Editing a nanobody against a nematode lipid-transfer protein

A site built from helices and a strand poses two chemical problems at once: its nonpolar side chains need shelter from water, while any backbone groups buried with them need hydrogen-bond partners. Non-specific lipid-transfer protein-like 1 from Caenorhabditis elegans presented such a site to a nanobody. All structures and binding effects described here were inferred by computation, not observed in experiments.

Target sequence: MAFKSDVIFEEIKERIATDKEMVKKVGTSFRMTIAGADGKTKVWTIDAKSDTPYVGDDSSRPVEIEINIKDSDFIAIAAGKMKPDQAFMQGKMKLKGNIAKAMKLRTILDPKMLKAKL

Starting nanobody: QVQLQESGGGLVQPGGSLRLSCAASGFPFSDDLMYWVRQAPEKGLEWVSTIFVDEGSTYYKDSVKGRFTVSRDNAKNTLYLQMNSLKPEDAAQYYCAKDLSVDEDSSGIRIYVKYRGQGTQVTVSS

The two are predicted to dock like this:
């Protein structure tokens, strides 16, 4: 597995399909560019705003929030070792878009709700 | 219509304190993140502090951490910034803000504020 975050995104994909309350609470859309240790990147789209919620690699979907983050830092957030707002304030999360909407990542990456233990 | 009005600025000596207030109306204040931003001479708009809705989580620019405290009173629709141990570099026009966006690149962070008041001036001089 080239990126450790892949399992987290697959879990988010499963939750977005079944948890309509989470989709409503999030209410926005993200393009997540994950940087690996080798300098390669992987791009995920999380759309919890449109009428057809989506998680995947379809970058033709418009998004409100663009985020660049290292794979290791993303995993730290998912493991509860770092909050999304802390990651942004420390420069570990590069952000384009509305801050309040971006912090909806707290809902998506809540360690208590994630099955993958990292 | 969103309305924000800052007050409480003034002239203070280095090491002094000021308490800024922001009266808010026209939106569900208790449901929104609120921000303090400032604009110093010859600088662009600079983020100072954020206060969240849940549990009142607060965040600060590194240079003000430990000296500034953001708080809110949801019953009065009012945002506050307690500024202690003021330094000359804190002198600026201070704004409370709503709906703050960023565009971060290799040269820095640009911030865009959709709603802010007219601001209140903080001057720090001997």
């Amino acid at each position: 597995m080239a990126f450790k975050s892949d399992v987290i995104f697959e879990e988010i994909k499963e939750r977005i399909a079944t948890d309509k309350e989470m989709v409503k609470k999030v209410g926005t859309s993200f393009r997540m560019t994950i940087a690996g240790a080798d300098g390669k990147t992987k791009v995920w789209t999380i759309d919890a705003k449109s009428d057809t919620p989506y998680v995947g690699d379809d970058s033709s979907r418009p998004v409100e929030i663009e985020i660049n983050i290292k794979d290791s830092d993303f995993i730290a957030i998912a493991a509860g070792k770092m909050k999304p707002d802390q990651a942004f304030m420390q420069g570990k999360m590069k952000l384009k878009g509305n801050i309040a909407k971006a912090m909806k990542l707290r809902t998506i990456l809540d360690p208590k709700m994630l099955k993958a233990k990292l | 219509q969103v309305q924000l009005q800052e007050s409480g600025g003034g002239l203070v000596q280095p090491g002094g304190s000021l308490r800024l207030s922001c009266a808010a109306s026209g939106f569900p204040f208790s449901d929104d993140l609120m921000y303090w931003v400032r604009q110093a001479p010859e600088k662009g708009l600079e983020w100072v502090s954020t206060i969240f809705v849940d549990e009142g989580s607060t965040y600060y620019k590194d240079s003000v951490k430990g000296r500034f405290t953001v708080s809110r009173d949801n019953a009065k629709n009012t945002l506050y910034l307690q500024m202690n141990s003021l330094k000359p570099e804190d002198a600026a026009q201070y704004y409370c803000a709503k709906d703050l966006s960023v565009d971060e690149d290799s040269s820095g962070i640009r911030i865009y504020v959709k709603y802010r008041g007219q601001g209140t001036q903080v001057t720090v001089s001997s």

Residues were numbered sequentially along each chain, without an antibody numbering scheme. In the starting model, the binder's third variable loop, CDR3, ran along target residues K94 to I99. The other two loops and framework residue W47 met the target's helices. Each candidate was made from, and compared with, the best design so far, called the incumbent.

1. The first candidate combined F52N, Y59N and D103Q. Binder F52 had rested against target D85 and M103, Y59 had hydrogen-bonded to target D85 and touched M89, and D103 had met target K96. Should these edits be made, the prediction ran, recognition of the target would deteriorate sharply. No reliable binding geometry emerged, and the starting design stayed. Exchanging two aromatic rings for small amides plausibly removed needed packing surface, although no edit was tested alone.

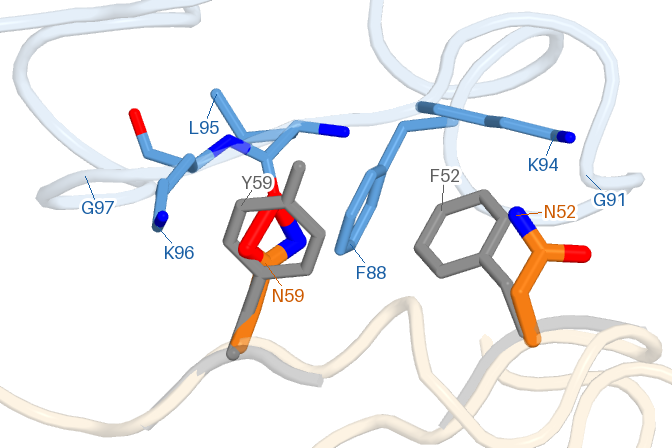
Y59N and F52N, with the old binder laid onto the new pose, old side chains gray, new ones orange, and target residues including F88, K94 and L95 blue. In every panel, a dashed line is a polar contact in that particular model; the text counts only contacts that most of the models share.

2. Next came V102F and D103Y. Binder V102 had nestled among target F88, L95 and I99, while D103 lay against target K96. The computed binding verdict on the pair: worsened, so neither was kept. F102 retained the backbone bond to target G97 but lost L95, Y103 found no steady partner, and binder E104 lost its backbone pairing with target L95. The larger rings may have pried the loop away from the strand.

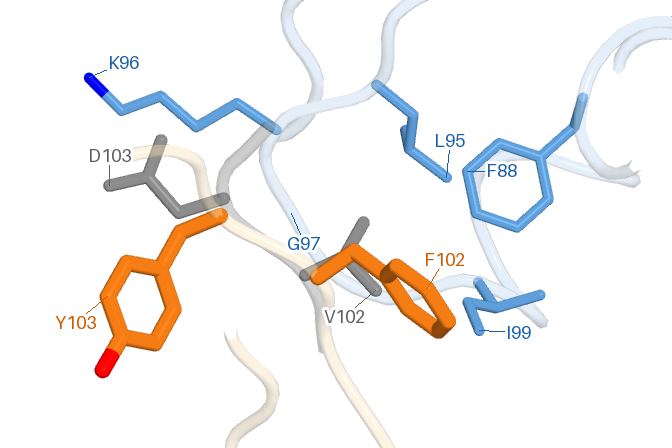
V102F and D103Y beside target F88, L95, K96, G97 and I99.

3. L100M and V102H altered two CDR3 residues that had both touched target I99, the valine also reaching F88 and L95. Following these edits, the modelled complex showed severely impaired binding, and the incumbent stood. The nanobody could not be placed with confidence. A polar imidazole was probably ill suited to the valine's nonpolar surroundings.

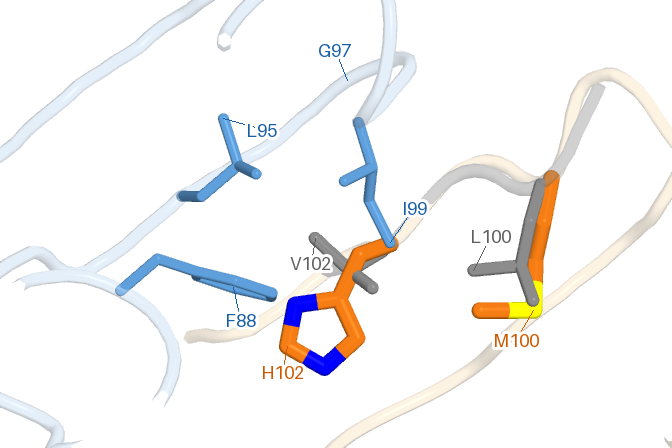
V102H and L100M with target F88, L95, G97 and I99.

4. L100M was then paired with E104Q. Binder L100 had packed and made a backbone bond with target I99; E104 had touched target K94 and hydrogen-bonded to the L95 backbone. Basically, the pair pushed predicted binding upward, and this candidate became the incumbent. Both new residues kept the old contacts, which therefore did not explain the gain. Flexible methionine may have fitted more comfortably, or neutral glutamine may have been cheaper to withdraw from water than a carboxylate.

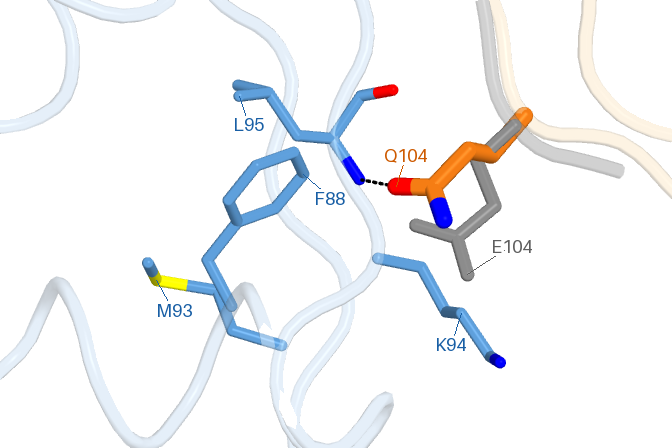
E104Q near target F88, M93, K94 and L95.

5. M100I and D103Q changed the binder residues lying against target I99 and K96, respectively. Were they made, recognition was expected to deteriorate, so both were dropped. Those contacts persisted and others appeared, including a salt bridge from binder D54 to target R106, but Q104 lost its side-chain bond to the target L95 backbone. Isoleucine branches close to the main chain and might have shifted the loop.

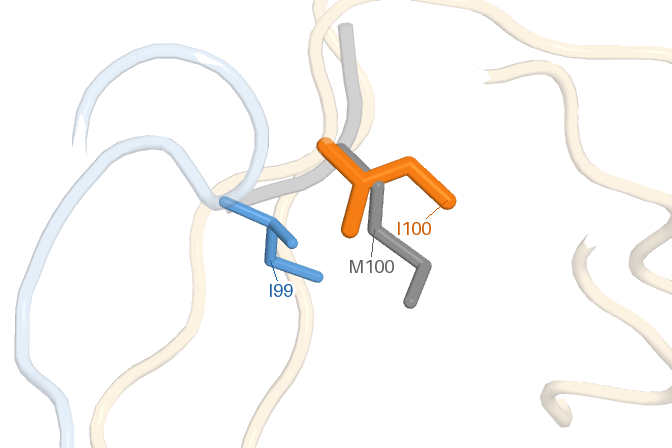
M100I beside target I99.

6. This candidate carried S57T and M100L. Binder S57, in CDR2, had only grazed target D85, whereas M100 lay against target I99. The predicted verdict on binding: worsened, leaving the incumbent in place. L100 kept methionine's contacts, and T57 brushed target R106. Binder W47 gained target F88 and I99, but F52 traded target D85 for R106, and Y59 lost target M89. This rearrangement suggested a less favorable seating on the helices.

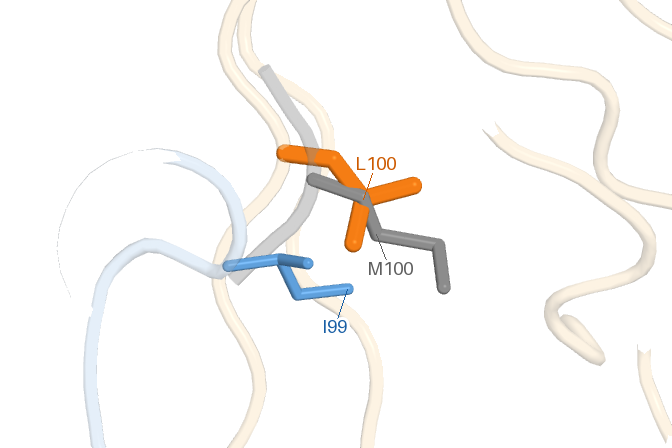
M100L beside target I99.

7. S57T was tried with D99N, at a CDR3 position that had lightly touched target N98. Following these edits, the complex showed essentially unchanged computed binding, and neither was adopted. N99 hydrogen-bonded to target N98, T57 skimmed target D85 as serine had, and binder D54 formed a salt bridge with target R106. The new polar interactions perhaps only repaid the cost of displacing water.

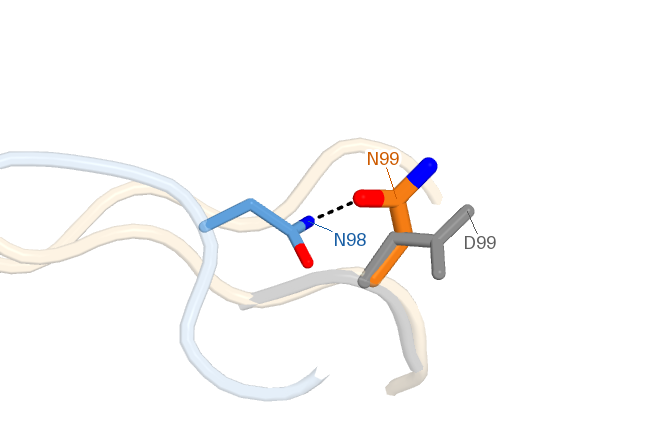
D99N next to target N98.

8. L33M accompanied S57T. Binder L33, in CDR1, had leaned on target A100, and S57 had just reached target D85. In essence, the edits nudged predicted binding slightly upward, and both were carried forward. M33 touched target I99 as well as A100, T57 remained marginal, and binder S101 gained a hydrogen bond to the target N98 backbone. Methionine's longer reach may have helped, though its share was not isolated.

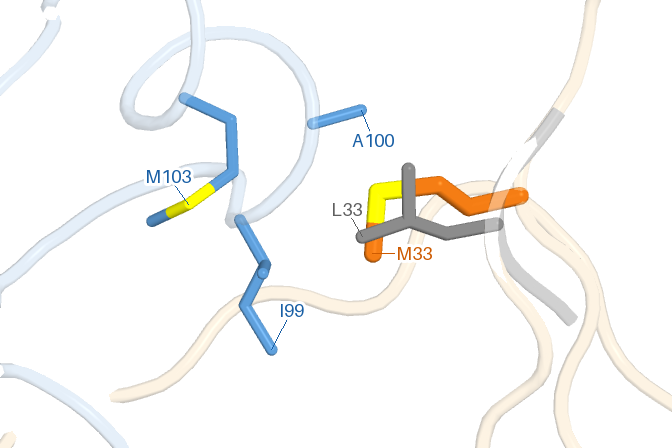
L33M with target I99, A100 and M103.

9. Y59L, M100L and V102Y came together. Binder Y59 had engaged target D85 and M89, M100 had met target I99, and V102 had occupied the target's F88, L95 and I99 patch. Should all three be made, recognition was predicted to deteriorate greatly, and the set was discarded. The complex had no dependable arrangement. Leucine could not supply tyrosine's hydrogen bond, and a ring at binder position 102 probably crowded the patch.

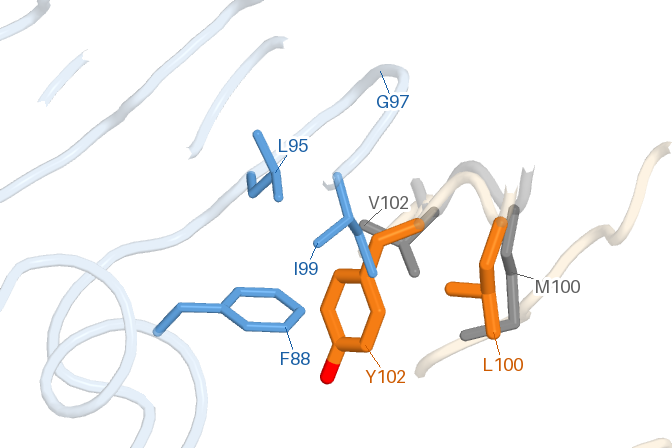
V102Y and M100L near target F88, L95, G97 and I99.

10. E55G and T58K in CDR2 joined I109T in CDR3. None of the old residues had held a steady target contact. The modelled binding verdict: improved, making this the incumbent. The replacements made no steady contacts either, and binder M33 lost target I99, so the interface offered no explanation. Altered loop flexibility or the binder's less negative charge might have acted indirectly.

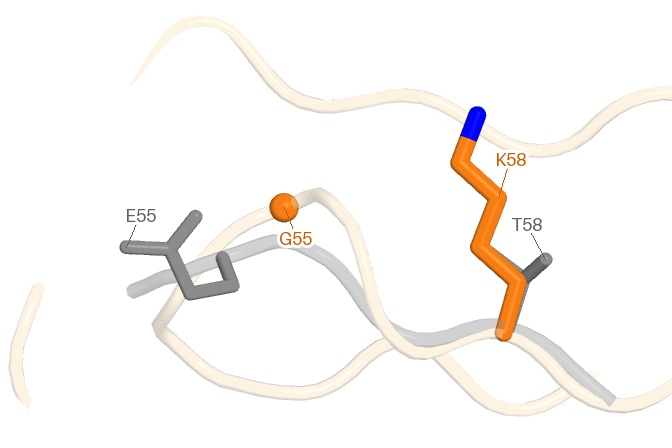
E55G and T58K, with the old binder laid onto the new pose and no target residue near enough to draw.

11. V102T and Q104Y were tested next. Binder V102 had contacted target F88, L95 and I99; Q104 had touched target F88 and K94 and bonded to the L95 backbone. After these edits, the complex showed impaired predicted binding, and the incumbent remained. T102 exchanged packing against target L95 for a hydrogen bond to its backbone. Y104 bonded to target N68 and lay along K94 to K96, but lacked glutamine's bonds to L95. The new interactions apparently did not make up for the lost strand pairing and nonpolar fit.

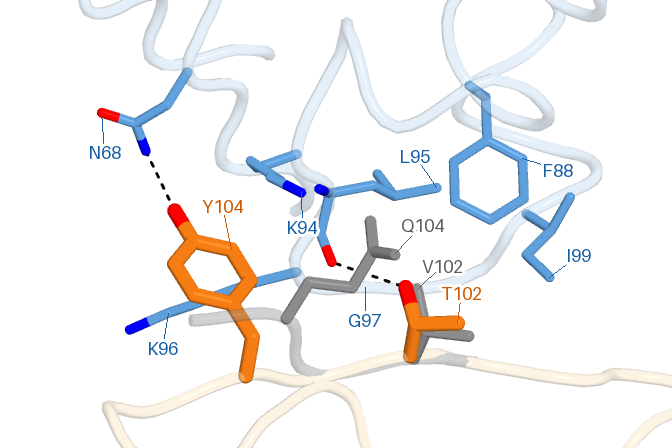
V102T and Q104Y among target residues including N68, F88, K94, L95 and I99.

12. Q104Y was also combined with Y35L. Binder Y35 had made only glancing contact with target I99 and A100, while Q104 paired with target L95. Basically, these edits drove computed binding far downward, and both were rejected. L35 had no steady partner and Y104 kept only target K94. Binder Y59 also lost its hydrogen bond to target D85. Besides the loss of strand pairing, removing the ring at 35 may have deprived neighboring binder residues of support.

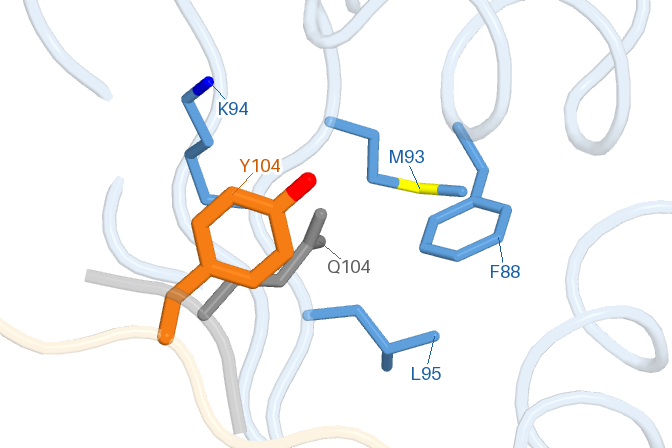
Q104Y beside target F88, M93, K94 and L95.

13. D103F and Q104W placed aromatic rings where the binder had touched target K96 and, through Q104, F88, K94 and L95. Were both made, recognition was forecast to deteriorate markedly, so the incumbent was retained. F103 still met target K96. W104 kept target K94 and a hydrogen bond to L95, but lost the backbone-to-backbone pairing. Binder V102 parted from target F88 and I99, suggesting that the added bulk had unseated it.

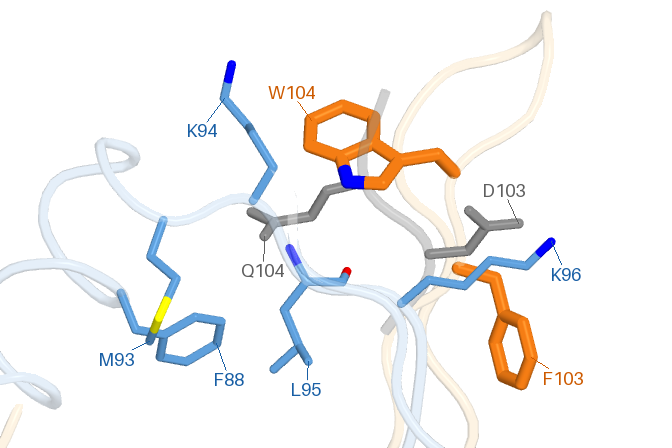
Q104W and D103F with target F88, M93, K94, L95 and K96.

14. D32E and M33I both fell in CDR1, where D32 had lacked a steady partner and M33 had rested on target A100. The computed verdict on binding: steady, and neither edit was taken forward. E32 remained unengaged, I33 kept target A100, and binder Y35 settled against target I99. Leucine, methionine and isoleucine had all reached that alanine, so position 33 seemed tolerant of different aliphatic shapes.

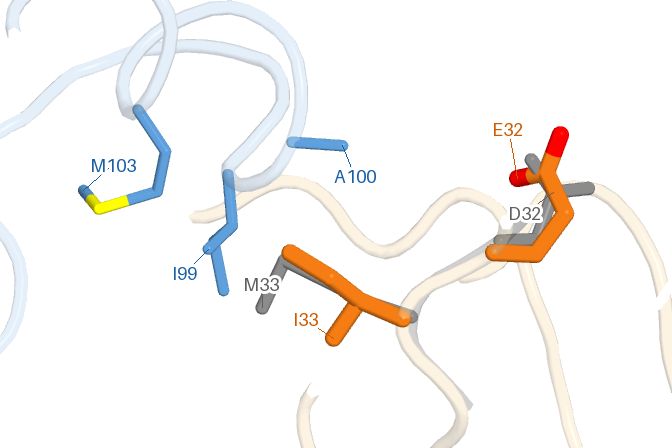
M33I and D32E near target I99, A100 and M103.

15. P28T, G56I and D99N spanned the three loops. Binder P28 and G56 had made no lasting target contact, and D99 had scarcely reached target N98. Following these edits, the modelled complex bound about as before, and the incumbent continued. T28 and I56 found no partners, while N99 merely grazed target N98. Its hydrogen bond in candidate 7 thus appeared to depend on context.

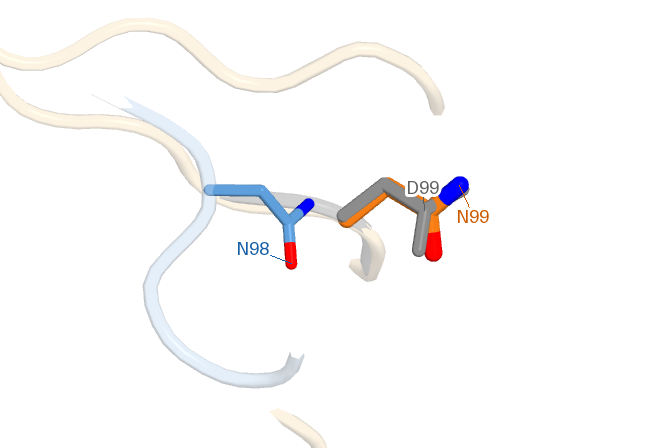
D99N alongside target N98.

16. M100L was paired with D105F. Binder M100 had packed and bonded with target I99, whereas D105 had no regular partner. On balance, the pair moved predicted binding neither up nor down, and it was not adopted. L100 preserved the contacts with target I99, and F105 spread across target E66 to N68 and K94 to K96, but binder Q104 lost target F88. Either the broad new contact added little, or a cost of leucine offset it.

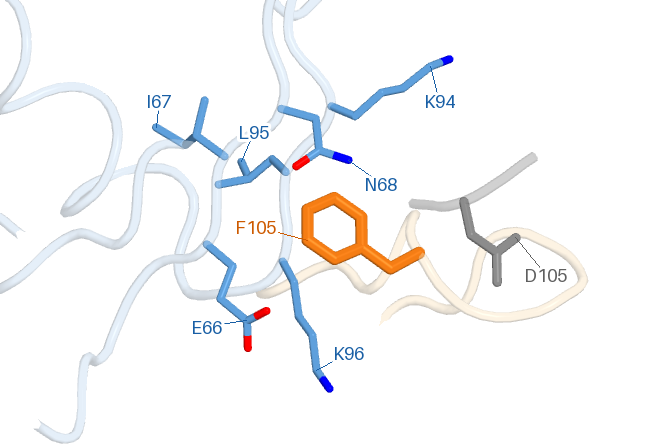
D105F with target E66, I67, N68, K94, L95 and K96.

The best design overall was candidate 10, carrying L33M, E55G, S57T, T58K, L100M, E104Q and I109T. It was predicted to bind far better than the starting nanobody, and its interface was modelled with confidence.

Final nanobody: QVQLQESGGGLVQPGGSLRLSCAASGFPFSDDMMYWVRQAPEKGLEWVSTIFVDGGTKYYKDSVKGRFTVSRDNAKNTLYLQMNSLKPEDAAQYYCAKDMSVDQDSSGTRIYVKYRGQGTQVTVSS

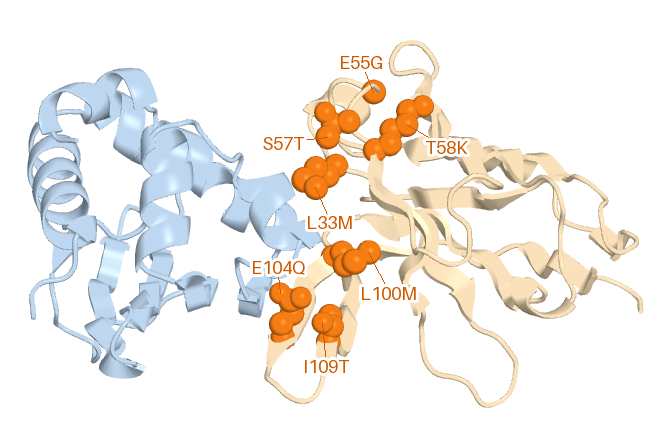
The whole final complex, with the target pale blue, the binder pale orange and side chains that differ from the start as orange spheres.

The predictions favored a CDR3 whose backbone at 100, 102 and 104 paired with target I99, G97 and L95, assisted by binder S101 and D103. The preferred side chains were a small, nonpolar valine at 102, with flexible methionine at 100 and neutral glutamine at 104, two residues whose benefit arrived jointly. On the helices, the favored binder kept aromatic W47, F52 and Y59 against target D85, M89 and M103, and an aliphatic residue at 33 against target A100. Binder G55, K58 and T109 helped as a group, for reasons the contacts left open.

The predictions disfavored candidates with rings or polar side chains at binder position 102, aromatics at 103 or 104, or rings removed from 35, 52 or 59, although each change was tested alongside others. Additional contacts alone did not ensure better predicted binding, and every candidate seen to lose the backbone pairing with target L95 fared worse.